# Notebook: fitting a minibinder to a ribosomal RNA methyltransferase

A tryptophan on a helix stands out in this site. It offers a broad aromatic surface for greasy side chains, while arginines and a glutamate close by call for charge and hydrogen bonding. The target is ribosomal RNA large subunit methyltransferase H from Saprospiraceae, an enzyme family that methylates the large ribosomal RNA; the chain used may be one domain of it. Structures and binding outcomes alike were computed, and nothing here was measured in a laboratory.

Target sequence: MKVHLWAMGASSDEWISEGEKLYVRRIERYMPFEYKCIQPGKSSSDKLKVLSAEASWLQQQFETTPSKIILLDEKGPQLTSEQFSKRLEKWRQGSHKRLVFLIGSAYGYEERVYKMADETLGLSLMTLPHQICRLVFLEQMYRACTILRGESYHHE

Starting binder, a 67-residue minibinder: GDGDSEEEEEEIEEMLRYFSVTTVALIRAYQNGNFPDFLEALLRADERGEDADEADEAFASFLYVSN

The predicted pose of the binder on its target:
């Protein structure tokens, strides 16, 4: 099962993007992983049009490929790194072809996206500046990978 | 200030309940305007092959730095 982080919106600025690339490379040492930023359709200052285009794009992706969909949302359960690592292991043992984490833009999500999601997940500080949320999640994903490998080799 | 330092430490300790030291250091560096310095340190540690535990040790000093 391939794991994806799909971030709605433009790529991060140069400094943040460098950190994101570093953690993507680290995660790839442990599992098949993809991170990409999604901007479907034309740029618009109309928030509703942007959100609708995002939801439509996601709907098409999930209609074509069976996916386990985890929505990052401030109202979702907040997990410690150890709890997240155990949950990640369980999700990856499922029967879907891919595991997709969605992270929204500063505009949030259209209601259709909440209806598509199988589960929600909160980071403890969902009031984080939008600019670093993706990077924080990538570090948390890498941390979970290291915990699972450490648990596999640790003996008292 | 002294009072601000105590409140800041409590916030950092609360974040550490849910995030690694490296993640909290990342957040703190962004909040304090030190993100370029943090990123440079992170890239250098990666070139040295430091793992997650070594990163946590290296970045502990970023937790309490204020401008």
């Amino acid at each position: 099962m391939k794991v994806h982080l799909w971030a709605m919106g433009a790529s991060s600025d140069e400094w943040i993007s460098e950190g994101e690339k570093l953690y993507v490379r680290r995660i790839e040492r442990y599992m098949p992983f993809e991170y990409k930023c999604i901007q479907p359709g034309k740029s618009s200052s109309d928030k509703l049009k942007v959100l609708s285009a995002e939801a439509s794009w996601l709907q098409q992706q999930f209609e074509t490929t069976p996916s386990k969909i985890i929505l990052l949302d401030e109202k979702g359960p907040q997990l410690t790194s150890e709890q997240f690592s155990k949950r990640l292991e369980k999700w990856r043992q499922g029967s879907h072809k891919r595991l997709v984490f969605l992270i929204g833009s500063a505009y949030g999500y259209e209601e259709r996206v909440y209806k598509m999601a199988d589960e929600t997940l909160g980071l403890s500080l969902m009031t984080l500046p939008h600019q670093i949320c993706r990077l924080v999640f990538l570090e948390q994903m890498y941390r979970a990978c290291t915990i699972l490998r450490g648990e596999s080799y640790h003996h008292e | 200030g002294d009072g601000d330092s105590e409140e800041e430490e409590e916030e950092i300790e609360e974040m550490l309940r849910y995030f690694s030291v490296t993640t909290v250091a990342l957040i703190r560096a962004y909040q304090n305007g030190n993100f370029p310095d943090f990123l440079e340190a992170l890239l250098r540690a990666d070139e040295r092959g430091e793992d997650a535990d070594e990163a946590d040790e290296a970045f502990a000093s970023f937790l309490y730095v204020s401008n």

The tryptophan is target W15. In the starting model, binder F35, P36 and L39 lay against it. Binder L26, I27 and Y30, on the second helix, covered a greasy stretch of the target that included L128, I132 and L135. Around this core, binder S20 hydrogen-bonded to target E139 and R143, binder D46 formed salt bridges with target R25 and R26, and binder D56 formed one with target R143. Each step below was compared with the best design so far.

## Step 1: E50I

The change was E50I, in a binder loop, and the binding call was a predicted weakening relative to the best design so far. The glutamate had made only slight contact with target R26. The isoleucine model could not be placed reliably, so no new contact could be read. Swapping an acid for a greasy side chain removed a negative charge near an arginine, which may have contributed. E50 stayed.

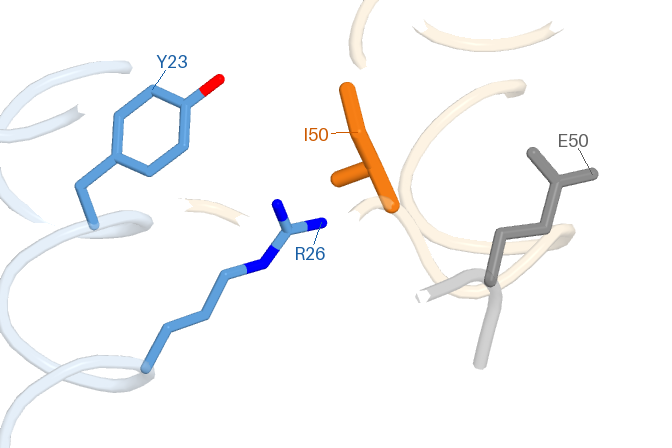
Close-up of E50I laid onto the earlier design's pose, with the old side chain gray, the new one orange and target residues Y23 and R26 blue. Each close-up shows one of several predicted models, with close polar atoms joined by dashes; the description keeps to bonds found in a majority of the models.

## Step 2: L42P/L43V

Two neighboring changes on the binder's third helix, L42P and L43V, were made together. The pair was expected to weaken the complex with the target. Before the change, L42 packed against target Y23, while L43 made minor contact with target L22. Afterwards the predicted placement was too uncertain to show what replaced them. Proline fits poorly within a helix, so L42P may have disturbed the helix as well as removing a greasy contact, but the pair was never split and the blame cannot be assigned. Both leucines were kept.

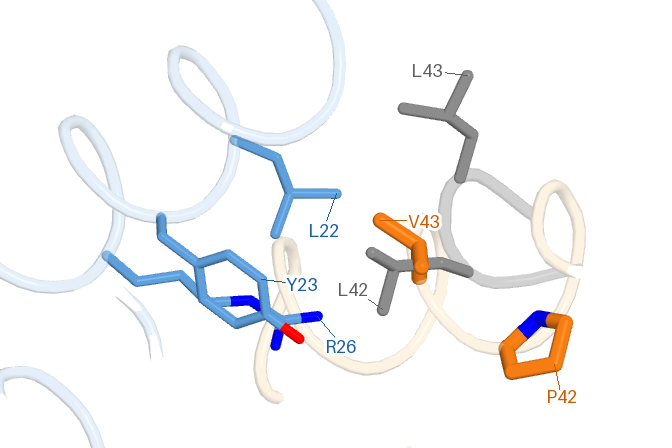
Close-up of L42P/L43V laid onto the earlier design's pose, with target residues L22, Y23 and R26.

## Step 3: Y30L

Introducing Y30L on the second helix decreased the binder's predicted affinity for the target. The tyrosine had packed on target P129 and I132. Leucine is also greasy, but it is smaller and has no aromatic ring, and its model gave no dependable view of the interface. The likely lesson was that greasiness alone did not replace the ring's broad surface. Y30 remained in the best design so far.

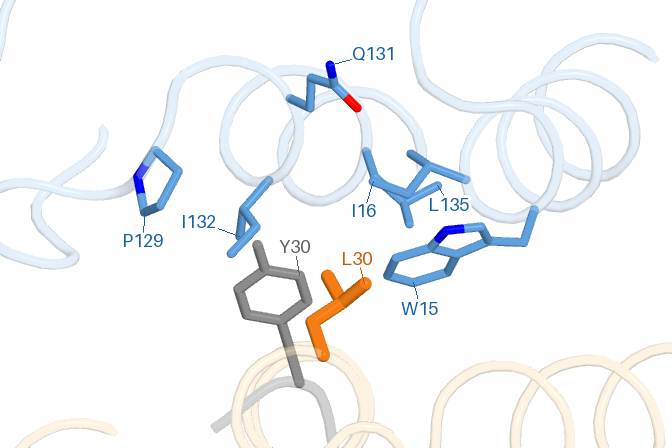
Close-up of Y30L, with target residues W15, I16, P129, Q131, I132 and L135.

## Step 4: S20K

Binding to the target under S20K was predicted to be impaired. S20 sits in the loop between the binder's first two helices, where it hydrogen-bonded to target E139 and R143 and also packed against R143. With lysine there, the complex could not be modelled with confidence. Lysine is much longer than serine and brings a positive charge close to an arginine, so crowding, repulsion or both could have played a part. The serine was retained.

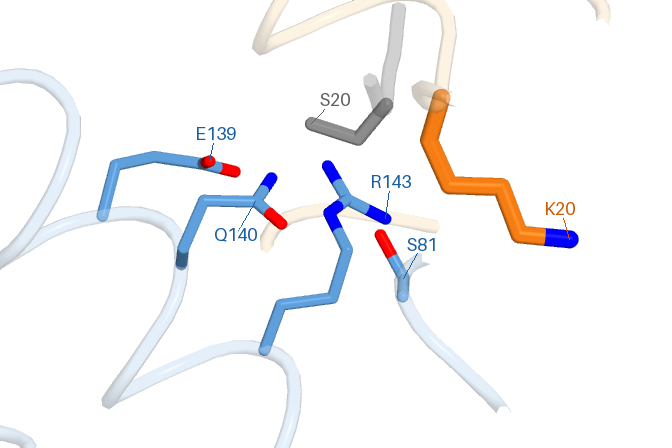
Close-up of S20K, with target residues S81, E139, Q140 and R143.

## Step 5: M15A/D46L

The changes were M15A on the first helix and D46L on the third, and the binding call for the pair was a large predicted weakening relative to the best design so far. M15 had no lasting contact with the target. D46 had packed on target L22 and formed salt bridges with target R25 and R26. No trustworthy arrangement emerged for the double variant. Leucine cannot form a salt bridge, so the loss of D46's charge was a plausible contributor, though M15A was not tested apart from it. Neither change was carried forward.

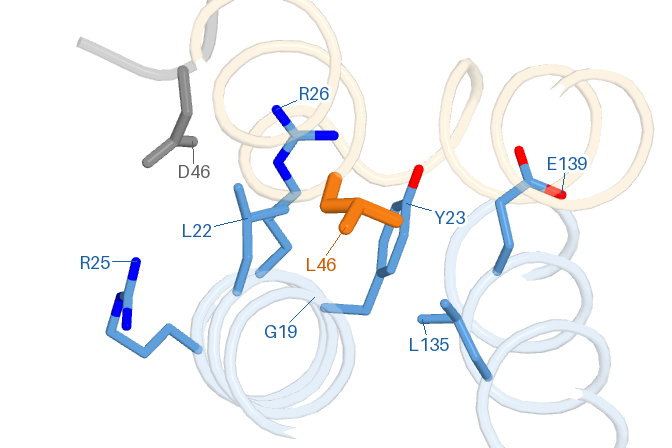
Close-up of D46L laid onto the earlier design's pose, with target residues G19, L22, Y23, R25, R26, L135 and E139.

## Step 6: S20D/T23F

S20D and T23F came next, one in the loop before the second helix and one on the helix itself. Together they were expected to weaken the complex with the target. S20 had its hydrogen bonds to target E139 and R143; T23 packed on target V136 and hydrogen-bonded to target E139 and Q140. The model of the pair did not settle into a clear interface. Aspartate put a negative charge near E139, and phenylalanine put a bulky, nonpolar ring where a small polar side chain had been. Either could have hurt, and this step could not separate them. The original serine and threonine stayed.

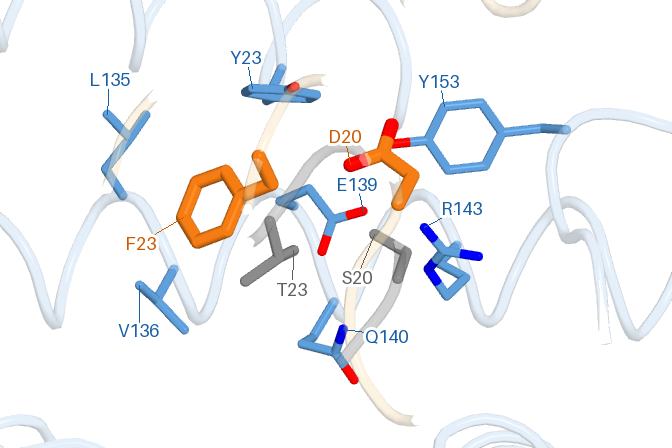
Close-up of S20D/T23F, with target residues Y23, L135, V136, E139, Q140, R143 and Y153.

## Step 7: L26N

Introducing L26N into the second helix decreased the binder's predicted affinity for the target by a large margin. The leucine had packed on target L135, one greasy side chain against another. Asparagine is polar, and the prediction no longer gave a firm position for the binder. A polar group was probably a poor match for this nonpolar patch. L26 was kept.

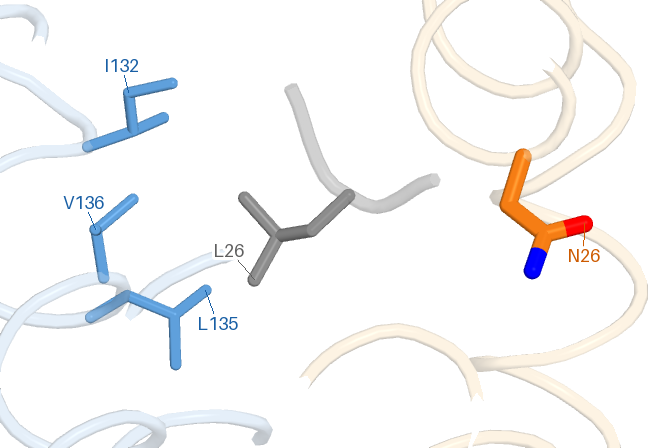
Close-up of L26N laid onto the earlier design's pose, with target residues I132, L135 and V136.

## Step 8: T22G

Binding to the target under T22G was predicted to be severely impaired. T22, near the start of the second helix, had packed on target E139. Glycine has no side chain to make that contact, and the resulting complex could not be resolved with any certainty. Glycine also tends to make helices less stable, which may have mattered more than the one lost contact. The threonine stayed in the best design so far.

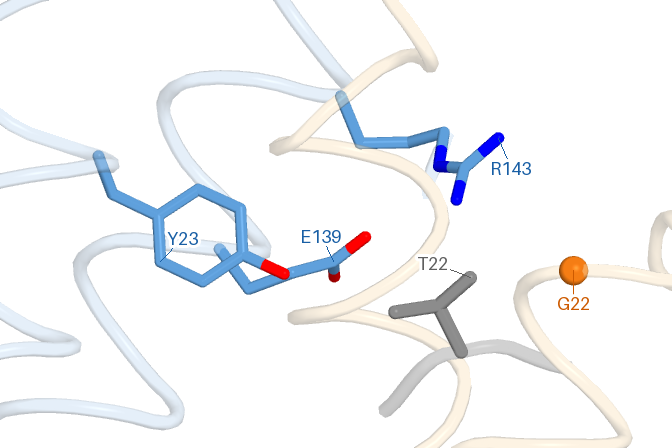
Close-up of T22G laid onto the earlier design's pose, with target residues Y23, E139 and R143.

## Step 9: I27L/P36M

The changes were I27L on the second helix and P36M on the third, and the binding call was predicted to be essentially unchanged relative to the best design so far. Leucine at position 27 still packed on target L128, as isoleucine had, and methionine at position 36 still packed on target W15, as proline had. Both swaps kept a nonpolar side chain against the same target residue, which probably explains the near tie. With no gain to justify them, the changes were not carried forward.

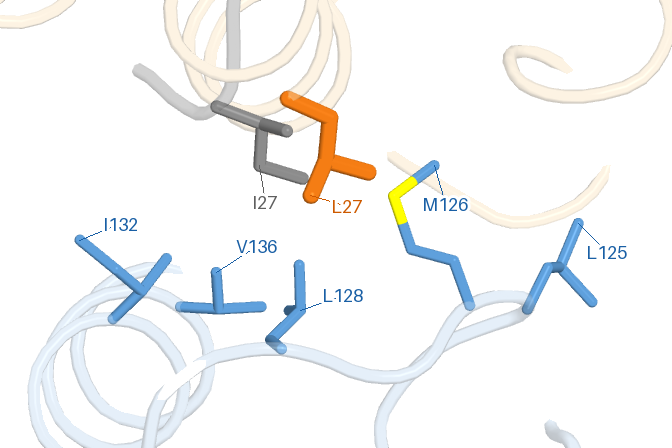
Close-up of I27L, with target residues L125, M126, L128, I132 and V136.

## Step 10: D51I

The change D51I, in the loop before the fourth helix, was expected to weaken the complex with the target. D51 had no lasting contact with the target, so there was no clear interaction to lose. The isoleucine variant had no reliably predicted interface either. The contacts therefore do not explain this result. D51 was retained.

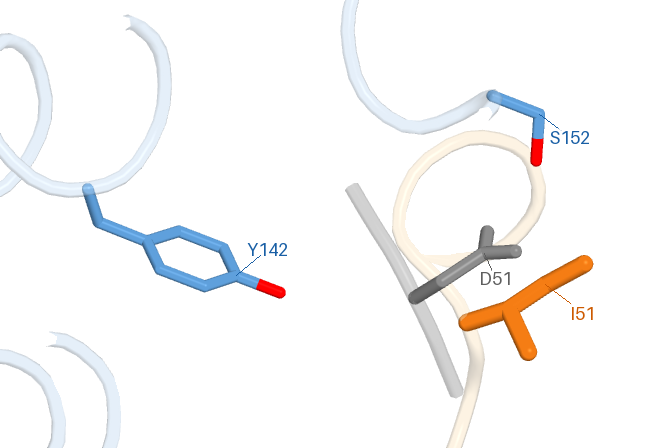
Close-up of D51I, with target residues Y142 and S152.

## Step 11: T23A/V65L

Introducing T23A on the second helix together with V65L near the end of the chain increased the binder's predicted affinity for the target by a large margin. T23 had packed on target V136 and hydrogen-bonded to target E139 and Q140; A23 only grazed those last two residues. Position 65 had no steady target contact before or after. Elsewhere, binder I27 gained packing on target I132 and V136, and binder Y30 gained packing on target Q131. One inference is that the small alanine let the helix sit better against the greasy surface, but the two changes were not separated. Both were carried forward, making this the new best design so far.

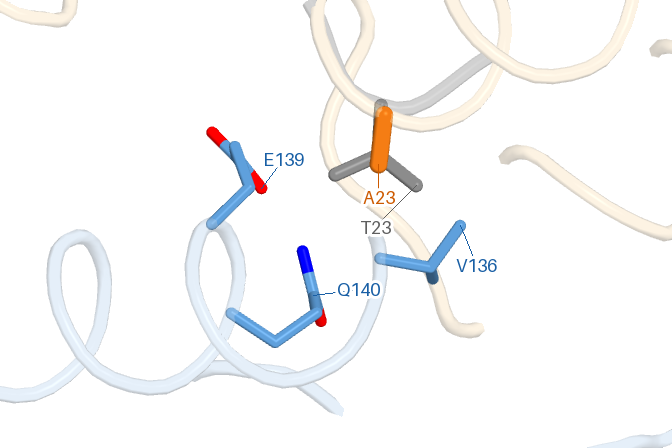
Close-up of T23A, with target residues V136, E139 and Q140.

## Step 12: L26M/L39I

Binding to the target under L26M and L39I, on the second and third helices, was predicted to be improved. In the best design so far, L26 packed on target I132 and L135. M26 instead packed on target Y23, L135, V136 and E139, while I39 kept the packing on target W15 that L39 had made. Binder F35 also gained contact with target I132. Against this, binder Y30 lost its packing on target Q131, and the backbone of binder A52 lost a hydrogen bond to target R143. Methionine's long, flexible, nonpolar side chain may have helped it reach more of the surface, though L39I could also have contributed. Both changes were carried forward.

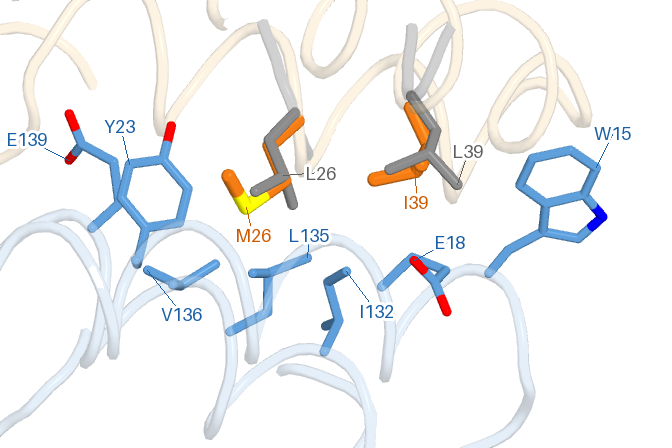
Close-up of L26M/L39I, with target residues W15, E18, Y23, I132, L135, V136 and E139.

## Step 13: Y30V

The change was Y30V on the second helix, and the binding call was a large predicted weakening relative to the best design so far. The tyrosine packed on target P129 and I132. Valine is much smaller and not aromatic, and its complex came out without a dependable arrangement. As with leucine in step 3, a greasy side chain lacking the ring did not do the tyrosine's job in the prediction. Y30 was kept.

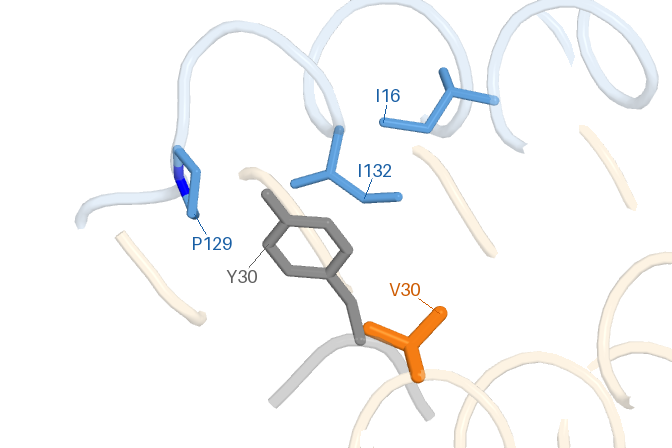
Close-up of Y30V laid onto the earlier design's pose, with target residues I16, P129 and I132.

## Step 14: D46L/D51S

D46L on the third helix and D51S in the following loop were tried together, and they were expected to weaken the complex with the target greatly. D46 packed on target L22 and formed a salt bridge with target R26; D51 made slight contact with target Y142. The double variant's interface could not be called. D46L had also been part of the poor pair in step 5, which strengthens the suspicion that losing this acid was costly, though it was never tested alone. Both aspartates stayed.

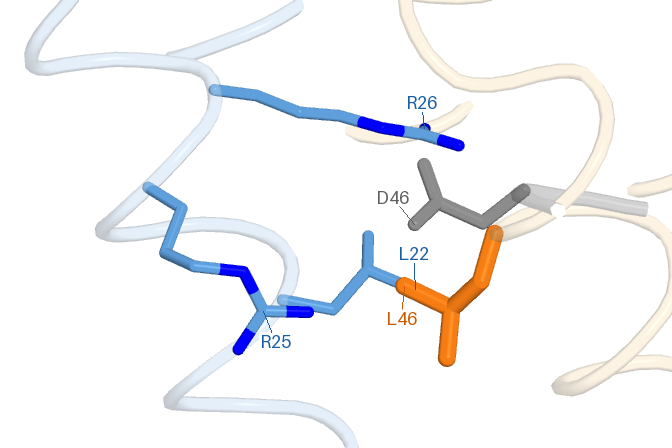
Close-up of D46L laid onto the earlier design's pose, with target residues L22, R25 and R26.

## Step 15: S20Q/A52W

Introducing S20Q in the first connecting loop and A52W on the fourth helix decreased the binder's predicted affinity for the target by a large margin. This time the contacts could be read. Q20 kept hydrogen bonds to target Q140 and R143, exchanged the one to E139 for one to S81, and also packed on target H154. A52 had packed on target Y142; W52 packed on Y153 instead, and binder D53 gained contact with target H155. More contacts did not mean a better prediction. The larger side chains may have shifted the local fit, but the pair leaves their separate effects unknown. Neither was carried forward.

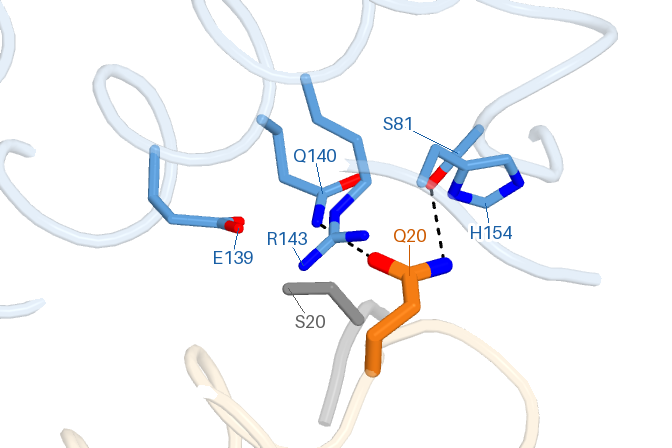
Close-up of S20Q, with target residues S81, E139, Q140, R143 and H154.

## Step 16: A55E

Binding to the target under A55E was predicted to be improved. A55, on the fourth helix, had no steady contact with the target, whereas E55 formed a salt bridge with target R26. Opposite charges meeting there offer a simple likely reason for the gain. Binder T22 lost its packing on target E139, so that contact was evidently not essential to the better prediction. The change was carried forward.

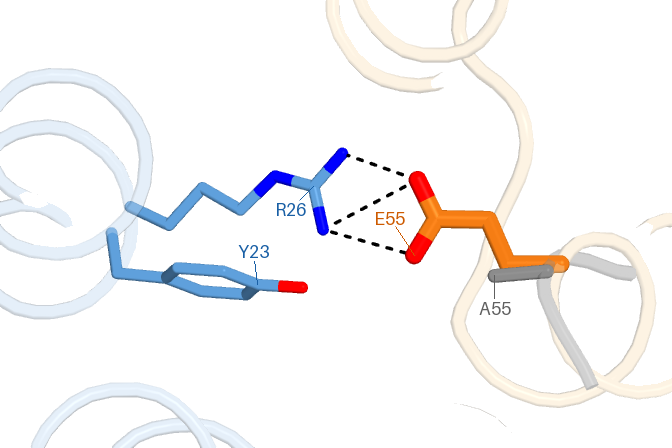
Close-up of A55E, with target residues Y23 and R26.

## The final design

The design from step 16 finished as the overall best, predicted to be far better than the start. It carries T23A, V65L, L26M, L39I and A55E, and its interface was modelled with confidence.

Final binder: GDGDSEEEEEEIEEMLRYFSVTAVAMIRAYQNGNFPDFIEALLRADERGEDADEEDEAFASFLYLSN

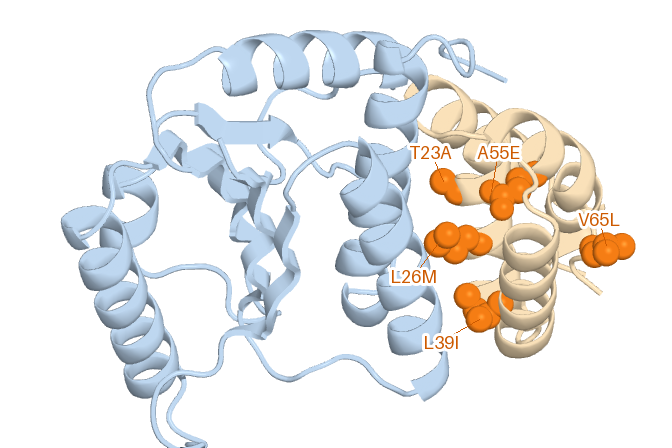
The whole final complex, with the target pale blue, the binder pale orange and the side chains that differ from the start shown as orange spheres.

## What this target wants from a binder

The predictions favor a greasy center with charge at its edge. Against target W15, binder positions 35, 36 and 39 supply nonpolar surface; proline and methionine at 36 looked interchangeable, though only alongside I27L. Position 27 likewise accepted isoleucine or leucine in that pair. Position 26 needs a nonpolar side chain: asparagine did badly, and methionine appeared in an improved pair. Position 30 favors tyrosine, since leucine and valine each failed alone.

Near target E139 and R143, a small serine at position 20 is the safest choice. Lysine failed alone, and aspartate and glutamine failed in pairs. At position 23, alanine appeared in a much improved pair and phenylalanine in a weakened one, which hints at a preference for small side chains. Glycine at 22 is best avoided, probably more for the helix's sake than for contact with E139.

Target R25 and R26 call for acids. E55 earned its place alone, and D46 probably deserves protection, although its replacement was tested only in pairs. Replacing E50 or D51 with isoleucine also looked unfavorable, the latter for reasons the contacts do not show. Proline at 42 is a risk within a helix, though it was tried only with L43V. Above all, the predictions favor matching side chains to their surroundings over simply adding contacts.